# Mutating a nanobody against a Mesorhizobium DUF6894 protein

The target is a DUF6894 family protein from Mesorhizobium, possibly one domain of it: MAHGTTSSPPNLGLESLTDSRNNMPRYFLDLYNGDGLTVDREGQVFDTRERLRREAIRILPDIVRDEILEGDRTAITVKVRDENGRQVFEASLVVSSGWCD

The starting nanobody, numbered sequentially along its chain, is: QVQLQESGGGLVQPGGSLRLSCAASGDSSSVYRMGWYRQSPGKQRELVATIYWVGYTNHVYSVKGRFTISRENAKNAWYLQMNSLKPEDTGVYYCHARGSDDEESWGQGTQVTVSS

The two are predicted to dock like this:
Amino acid sequence: MAHGTTSSPPNLGLESLTDSRNNMPRYFLDLYNGDGLTVDREGQVFDTRERLRREAIRILPDIVRDEILEGDRTAITVKVRDENGRQVFEASLVVSSGWCD
Amino acid sequence: QVQLQESGGGLVQPGGSLRLSCAASGDSSSVYRMGWYRQSPGKQRELVATIYWVGYTNHVYSVKGRFTISRENAKNAWYLQMNSLKPEDTGVYYCHARGSDDEESWGQGTQVTVSS
């Protein structure tokens, strides 16, 4: 009888994160590398899952590029926390190298 | 778009210290990466240190332990504390910002000269 489904289109990377009052939740991006942990104390608000994913990932290549020319470990992980401290996303970028003699 | 202005350069003896400041004006809310670069005479511009909006910092090996990048969000400013300066640190220092949509901004540079 009621067809009032305004179904969302298939997810094209634009899945909304805002609540019913259009408030954008805050997320915190903690960075792990071989030398330690950097805790994100300020966080940032995001309105879509795709925007959150893109911003969390984009810093990884930059950090690796800055470090790979300086030598040692080149493995960086970002872990995203919500306001309740729950991890909601994770990504890693790893470069390994070695001579094959 | 953001505009960047460096300050704090100067002449200093080896072993001395300087603090560089980068003041941002315009819309800096999308800046996710700030860096300090330097260019010595006859050389290409090179990275010195970076800081990300999440607080992660990186320093190149030649300055690790001597230089510290930091930021002050309330003032839209970023800093490079340079301690134990050496003659090879001489050069023009540029602040750099990268924002969303690959927007990049550079300051005009501030001269740092380390000589006895």

All structures and effects described here come from a computational model and, though plausible, have not been measured.

## Tyr56→Thr

What happens with Tyr56→Thr in the binder's CDR2? In the starting design, our first reference, the tyrosine rests against the target's Leu31, Thr38 and Ile63 and hydrogen-bonds to its Asn33 and Glu67.

The mutation is predicted to diminish binding, and the model cannot place the mutant reliably. Threonine keeps a hydroxyl but probably lacks the reach and the broad face to serve both sets of partners.

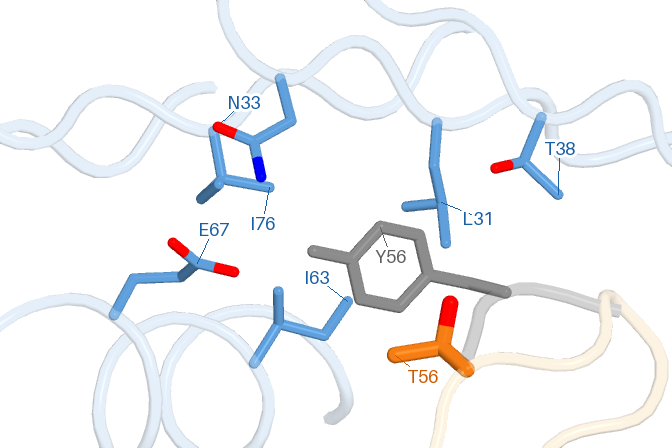
Tyr56→Thr near the target's Leu31, Asn33, Thr38, Ile63 and Glu67, with the old side chain gray, the new one orange and target residues blue. These views use one predicted model apiece and draw its polar contacts as dashes; the discussion ignores those that don't recur across predictions.

## Tyr32→His and Val54→Leu

How do Tyr32→His in CDR1 and Val54→Leu in CDR2 fare together? Tyr32 lies against the target's helical Arg58 and hydrogen-bonds to Asp62, while Val54 touches the target's Leu29, Leu31, Asp40 and Ile59.

The predicted effect is neutral, and the reference stays. His32 hydrogen-bonds to the target's Glu55 instead, and Leu54 keeps Leu29 and Ile59. Either both mutations are tolerated or their effects cancel.

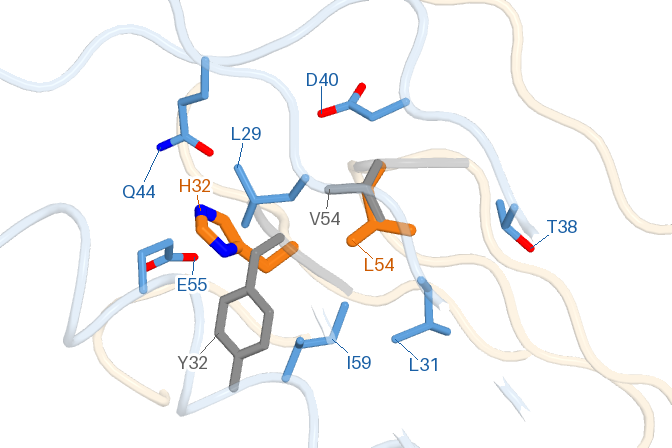
Val54→Leu and Tyr32→His with the target's Leu29, Leu31, Asp40, Glu55 and Ile59.

## Tyr32→Gln and Thr50→Asp

What if Tyr32→Gln is paired with Thr50→Asp in CDR2? Tyr32 contacts the target's Arg58 and Asp62, and Thr50 hydrogen-bonds to its Asp66.

This mutant ranks lower, with no dependable binding arrangement. Asp50 could be repelled by the target's Asp66, and Gln32 lacks a ring to lay against Arg58, but we cannot separate the two explanations.

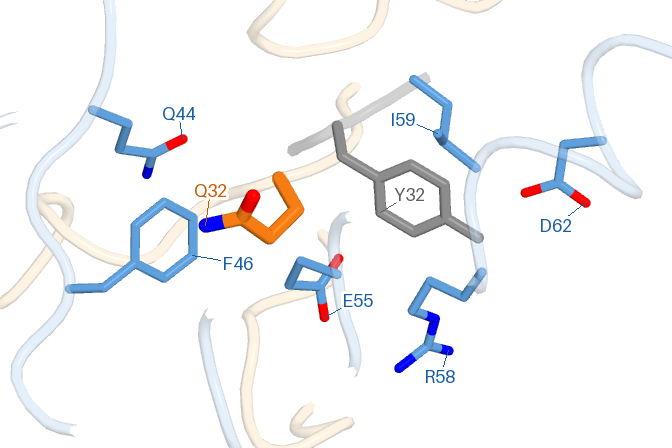
Tyr32→Gln among the target's Glu55, Arg58, Ile59 and Asp62.

## Tyr32→Phe and Ser100→Phe

What do Tyr32→Phe and, in CDR3, Ser100→Phe do? Tyr32 still meets the target's Arg58 and Asp62, whereas Ser100 only grazes its Glu55 and Arg58.

The pair is predicted to boost binding and becomes the reference. Phe32 lies along the target's Arg58, Ile59 and Asp62. Phe100 leans on Glu55, and its backbone hydrogen-bonds to Arg58. The rings probably cover more of the helix, whose charged side chains have nonpolar stems, though neither mutation can take sole credit.

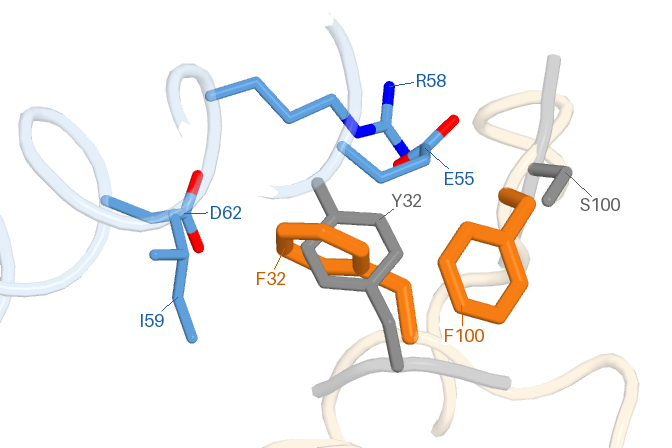
Tyr32→Phe and Ser100→Phe beside the target's Glu55, Arg58, Ile59 and Asp62.

## Tyr56→Arg

How does Tyr56→Arg compare? The tyrosine now sits against the target's Leu31, Thr38, Ile63 and Glu67, hydrogen-bonding to Asn33 and Glu67.

The predicted effect is negative, so Tyr56 stays. Arginine keeps much of the packing, hydrogen-bonds to the target's Thr38 and forms a salt bridge with Glu67, but loses Asn33. A flexible charged chain seems a poor substitute for a rigid ring with a well-placed hydroxyl.

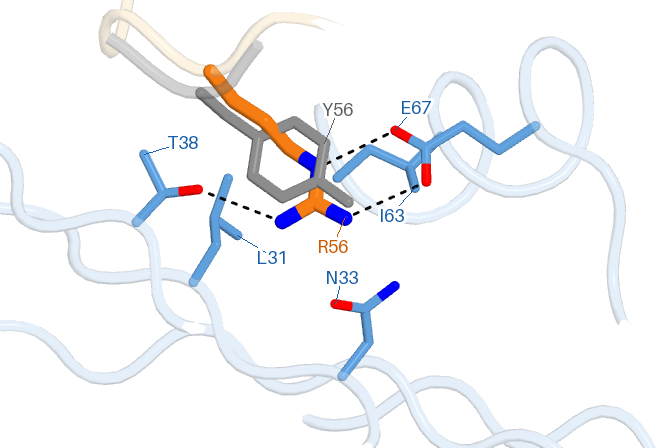
Tyr56→Arg with the target's Leu31, Asn33, Thr38, Ile63 and Glu67.

## Val54→Lys and Phe100→Trp

What follows from Val54→Lys with Phe100→Trp? Val54 touches the target's Leu29 and Ile59, and Phe100 meets its Glu55 and, through the backbone, Arg58.

The mutant ranks far lower and is dropped. Its placement is too uncertain to read contacts from. A charge beside nonpolar residues could be responsible, as could the bulkier ring.

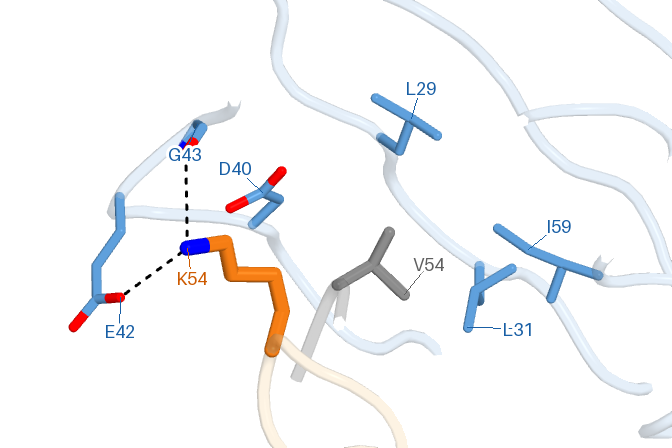
Val54→Lys near the target's Leu29, Leu31, Asp40, Glu42 and Ile59.

## Phe100→Tyr

What difference does a hydroxyl make in Phe100→Tyr? The phenylalanine rests on the target's Glu55, with a backbone hydrogen bond to Arg58.

The addition is predicted to diminish binding, and Phe100 remains. Tyr100 touches the target's Glu55 and Gln44 and hydrogen-bonds to the latter, but the bond to Arg58 disappears. The binder's Phe32 also loses the target's Ile59, and its Trp53 loses Phe46. Accommodating the hydroxyl apparently unsettles neighboring rings.

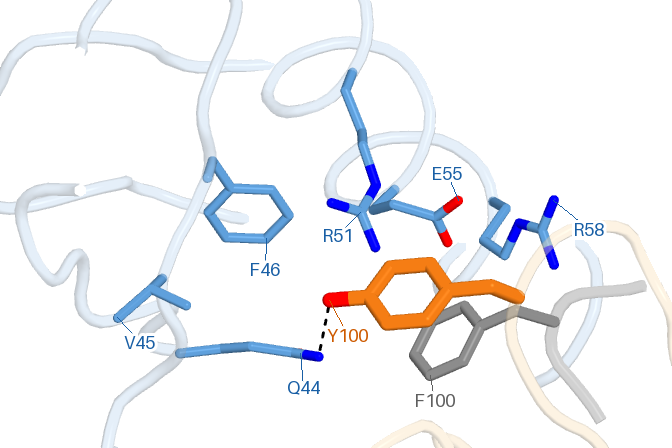
Phe100→Tyr among the target's Gln44, Phe46, Glu55 and Arg58.

## Trp53→Phe

How does CDR2 respond to Trp53→Phe? The tryptophan spans the target's Leu29, Gln44, Phe46 and Glu55.

The mutant ranks higher and takes over as the reference. Phe53 keeps the target's Leu29 and Gln44 and reaches Ile59, which the binder's Tyr52 releases. The smaller ring may fit more comfortably between strand and helix.

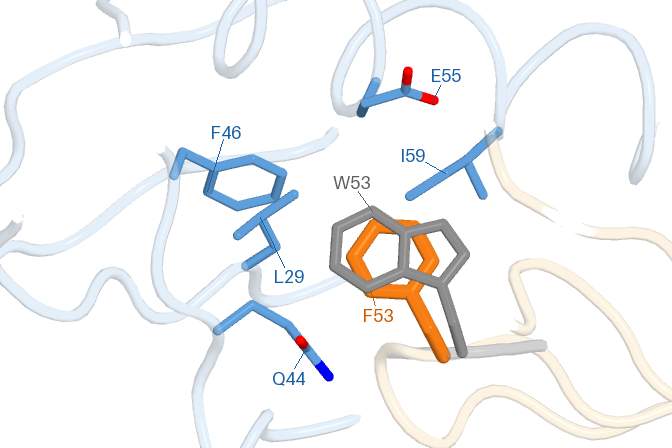
Trp53→Phe with the target's Leu29, Gln44, Phe46, Glu55 and Ile59.

## Val54→Lys

What does Val54→Lys do alone? The valine lies against the target's nonpolar Leu29 and Ile59.

The predicted effect is strongly negative, so valine stays. Lys54 forms a salt bridge with the target's Asp40 and a hydrogen bond with Gln44, but leaves Leu29 and Ile59. The binder's Phe53 also loses Gln44. The new polar contacts probably cannot repay the lost packing, and lysine may suffice to explain the earlier result with Trp100.

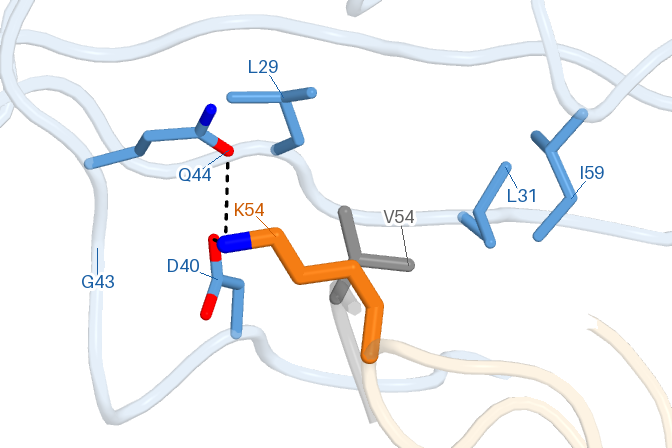
Val54→Lys beside the target's Leu29, Asp40, Gln44 and Ile59.

## Thr50→Ser

Does Thr50→Ser matter? In the current reference, this threonine only brushes the target's Asp66.

The mutant ranks lower and is set aside, even though Ser50 hydrogen-bonds to the target's Asp66. The contacts do not explain this result; threonine's branched side chain may help support the binder's own structure.

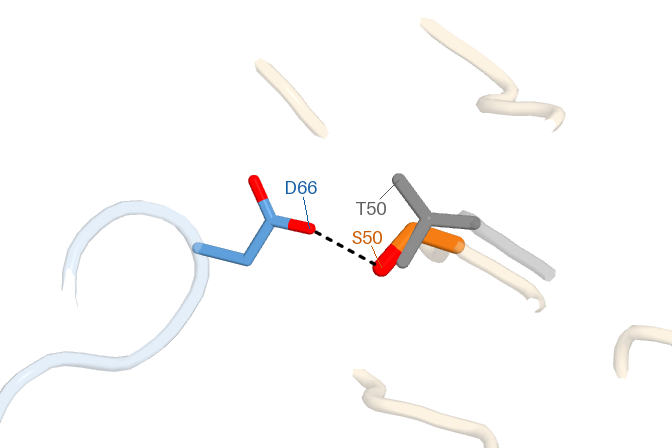
Thr50→Ser next to the target's Asp66.

## Val54→Asn

What about Val54→Asn? The valine still touches the target's Leu29 and Ile59.

Asparagine is predicted to boost binding and is carried forward. It lies against the target's Leu29 and Asp40 and hydrogen-bonds to the Leu29 backbone. The binder's Ser29 gains a backbone hydrogen bond to the target's Gln44, and its Arg33 a salt bridge to Asp62. A short, neutral amide can apparently bond to the strand while staying against Leu29, which the nonpolar residues and lysine do not manage.

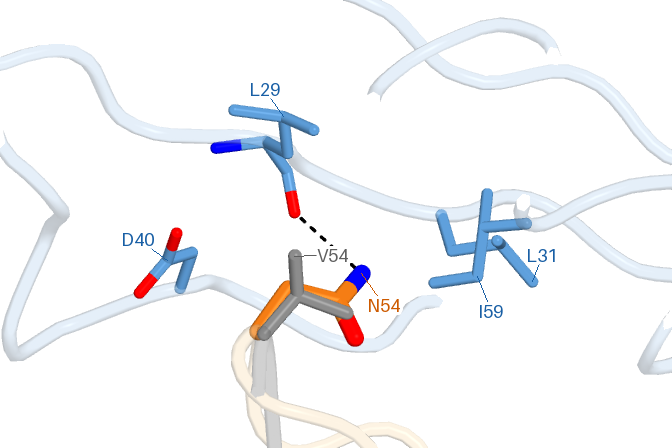
Val54→Asn with the target's Leu29, Leu31, Asp40 and Ile59.

## Tyr56→Gln and Phe100→Val

How do Tyr56→Gln and Phe100→Val act together? Tyr56 holds its place among the target's Leu31, Asn33, Thr38, Ile63 and Glu67, while Phe100 now covers the target's Gln44, Phe46 and Glu55.

The mutant ranks far lower, and the reference stands. The binder shifts on the target. Gln56 keeps the target's Leu31 and Ile63 and hydrogen-bonds to Thr38, but loses Asn33 and Glu67; Val100 loses Glu55. Removing both rings plausibly loosens the interface at two separate sites.

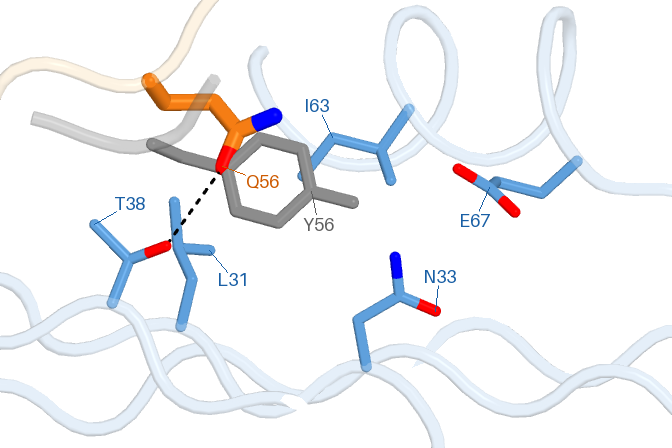
Tyr56→Gln among the target's Leu31, Asn33, Thr38, Ile63 and Glu67.

## Ser29→His and Phe32→Leu

What comes of Ser29→His and Phe32→Leu in CDR1? The backbone of Ser29 hydrogen-bonds to the target's Gln44, and Phe32 lies against its Arg58 and Ile59.

Together they are predicted to diminish binding sharply, and neither is kept. His29 finds no lasting partner, and Leu32 moves to the target's Gln44 and Glu55. New salt bridges from CDR3 to the target's Arg51 and Glu55 do not compensate. Either mutation may disturb how CDR1 sits.

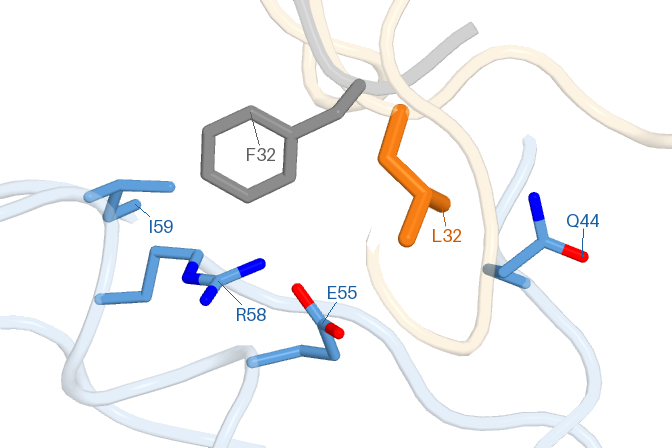
Phe32→Leu near the target's Gln44, Glu55, Arg58 and Ile59.

## Arg33→Tyr

What is the effect of Arg33→Tyr in CDR1? The arginine forms salt bridges with Asp62 and Asp66 on the target's helix.

The predicted effect is large and negative, so Arg33 remains. Tyr33 makes no persistent contact with the target, and the binder's Tyr52 loses its hydrogen bond to Asp62. These aspartates, about one helical turn apart, probably need a positive partner.

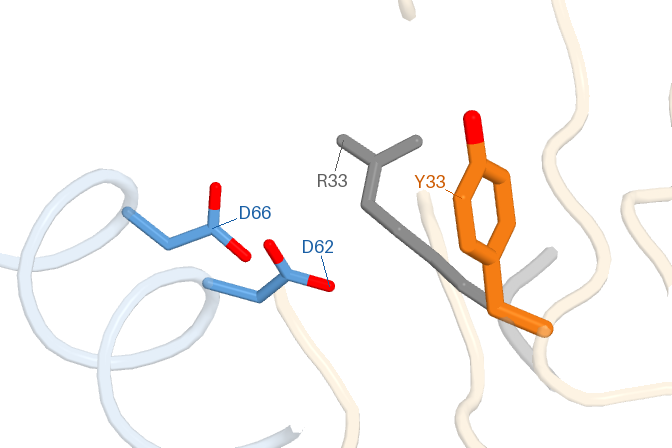
Arg33→Tyr with the target's Asp62 and Asp66.

## Phe53→Trp and Arg98→Tyr

Where does Phe53→Trp lead when joined by Arg98→Tyr in CDR3? Phe53 touches the target's Leu29 and Phe46. Arg98 forms a salt bridge with the target's Asp62 but sits near its like-charged Arg58.

This mutant ranks far lower and is discarded. Trp53 meets the target's Leu29, Gln44 and Ile59, while Tyr98 hardly reaches Arg58. The binder's Asn54 no longer rests on Leu29, and its Arg33 loses Asp66. Tryptophan already ranked below phenylalanine here and likely contributes, but the share due to Tyr98 is unknown.

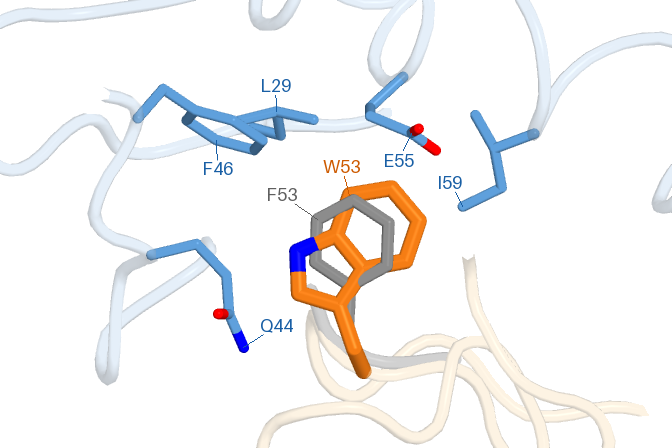
Phe53→Trp among the target's Leu29, Gln44, Phe46 and Ile59.

## Arg98→Leu and Asp102→Tyr

What happens when Arg98→Leu and Asp102→Tyr remove opposite charges from CDR3? Arg98 pairs with the target's Asp62 near Arg58, and Asp102 forms a salt bridge with that same Arg58.

The predicted effect is positive, making this the reference. Leu98 scarcely meets the target's Arg58, while Tyr102 lies against it. The binder's Phe32 and Arg33 settle against Asp62, although Arg33 loses Asp66 and approaches the target's Arg65. Relieved repulsion at Arg58 and added ring packing may outweigh the lost salt bridges, but the contributions cannot be separated.

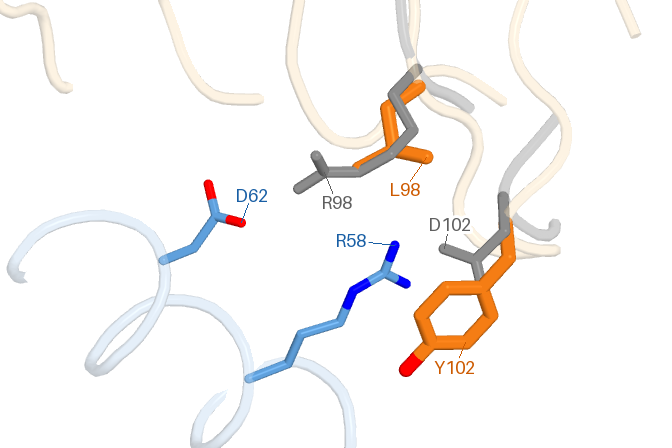
Arg98→Leu and Asp102→Tyr beside the target's Arg58 and Asp62.

## Ser29→Lys and Phe32→Ile

How do Ser29→Lys and Phe32→Ile fare? Ser29 bonds through its backbone to the target's Gln44, and Phe32 covers the target's Arg58, Ile59 and Asp62.

The pair is predicted to diminish binding greatly, leaving the reference in place. Lys29 has no stable contact, Ile32 only skims the helix, and the binder's Arg33 loses the target's Asp62. This fits a preference for a flat ring at position 32, though Lys29 may share the blame.

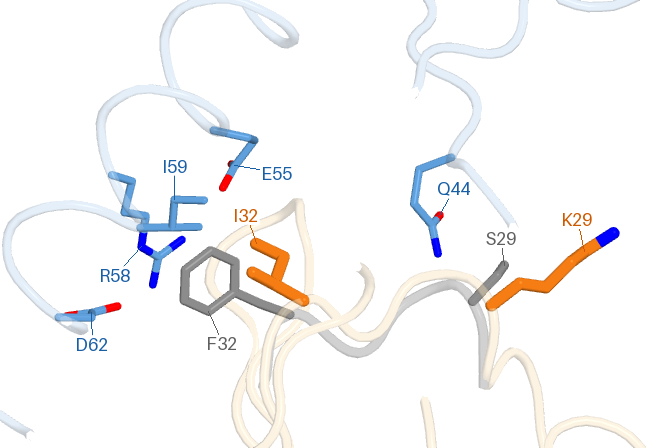
Phe32→Ile and Ser29→Lys with the target's Gln44, Glu55, Arg58, Ile59 and Asp62.

## The final design and what the target wants

The best design overall carries Tyr32→Phe, Trp53→Phe, Val54→Asn, Arg98→Leu, Ser100→Phe and Asp102→Tyr. It ranks far higher than the start, and its interface is predicted with confidence.

Its sequence is: QVQLQESGGGLVQPGGSLRLSCAASGDSSSVFRMGWYRQSPGKQRELVATIYFNGYTNHVYSVKGRFTISRENAKNAWYLQMNSLKPEDTGVYYCHALGFDYEESWGQGTQVTVSS

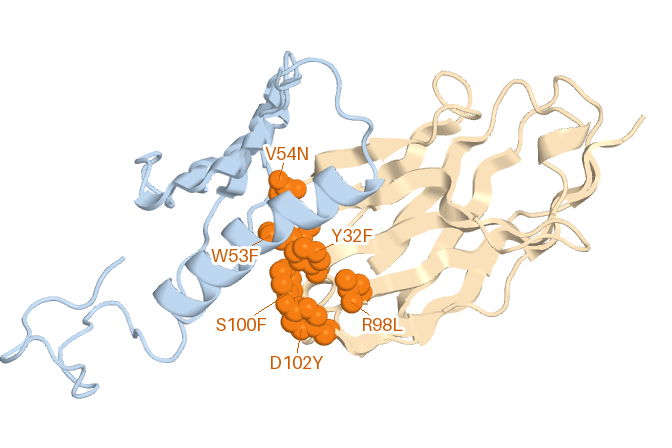
The final complex, with the target pale blue, the binder pale orange and side chains that differ from the start as orange spheres.

The predictions favor aromatic rings along the target's helix from Glu55 to Ile63, supplied by the binder's Phe32, Tyr52, Phe100 and Tyr102. Tyr52 is never varied, and the gains from the other rings come from paired mutations. The target's Asp62 appears to need the positive charge of the binder's Arg33, whereas its Arg58 accepts a neighboring ring in place of a salt bridge.

On the target's strands, the patch around Leu31, Asn33 and Thr38, together with nearby Ile63 and Glu67, favors tyrosine at binder position 56 for both packing and hydrogen bonding. The target's Leu29 favors phenylalanine at binder position 53 and a compact, neutral asparagine at 54 that can bond to the strand's backbone.

In the binder, the predictions argue against lysine at 54, tryptophan at 53, tyrosine at 33 or 100, and replacing Tyr56 or Thr50. Less certainly, they discourage a non-aromatic residue at 32 and a larger one at 29. An extra salt bridge or hydrogen bond is seldom predicted to help if it displaces the packing around it.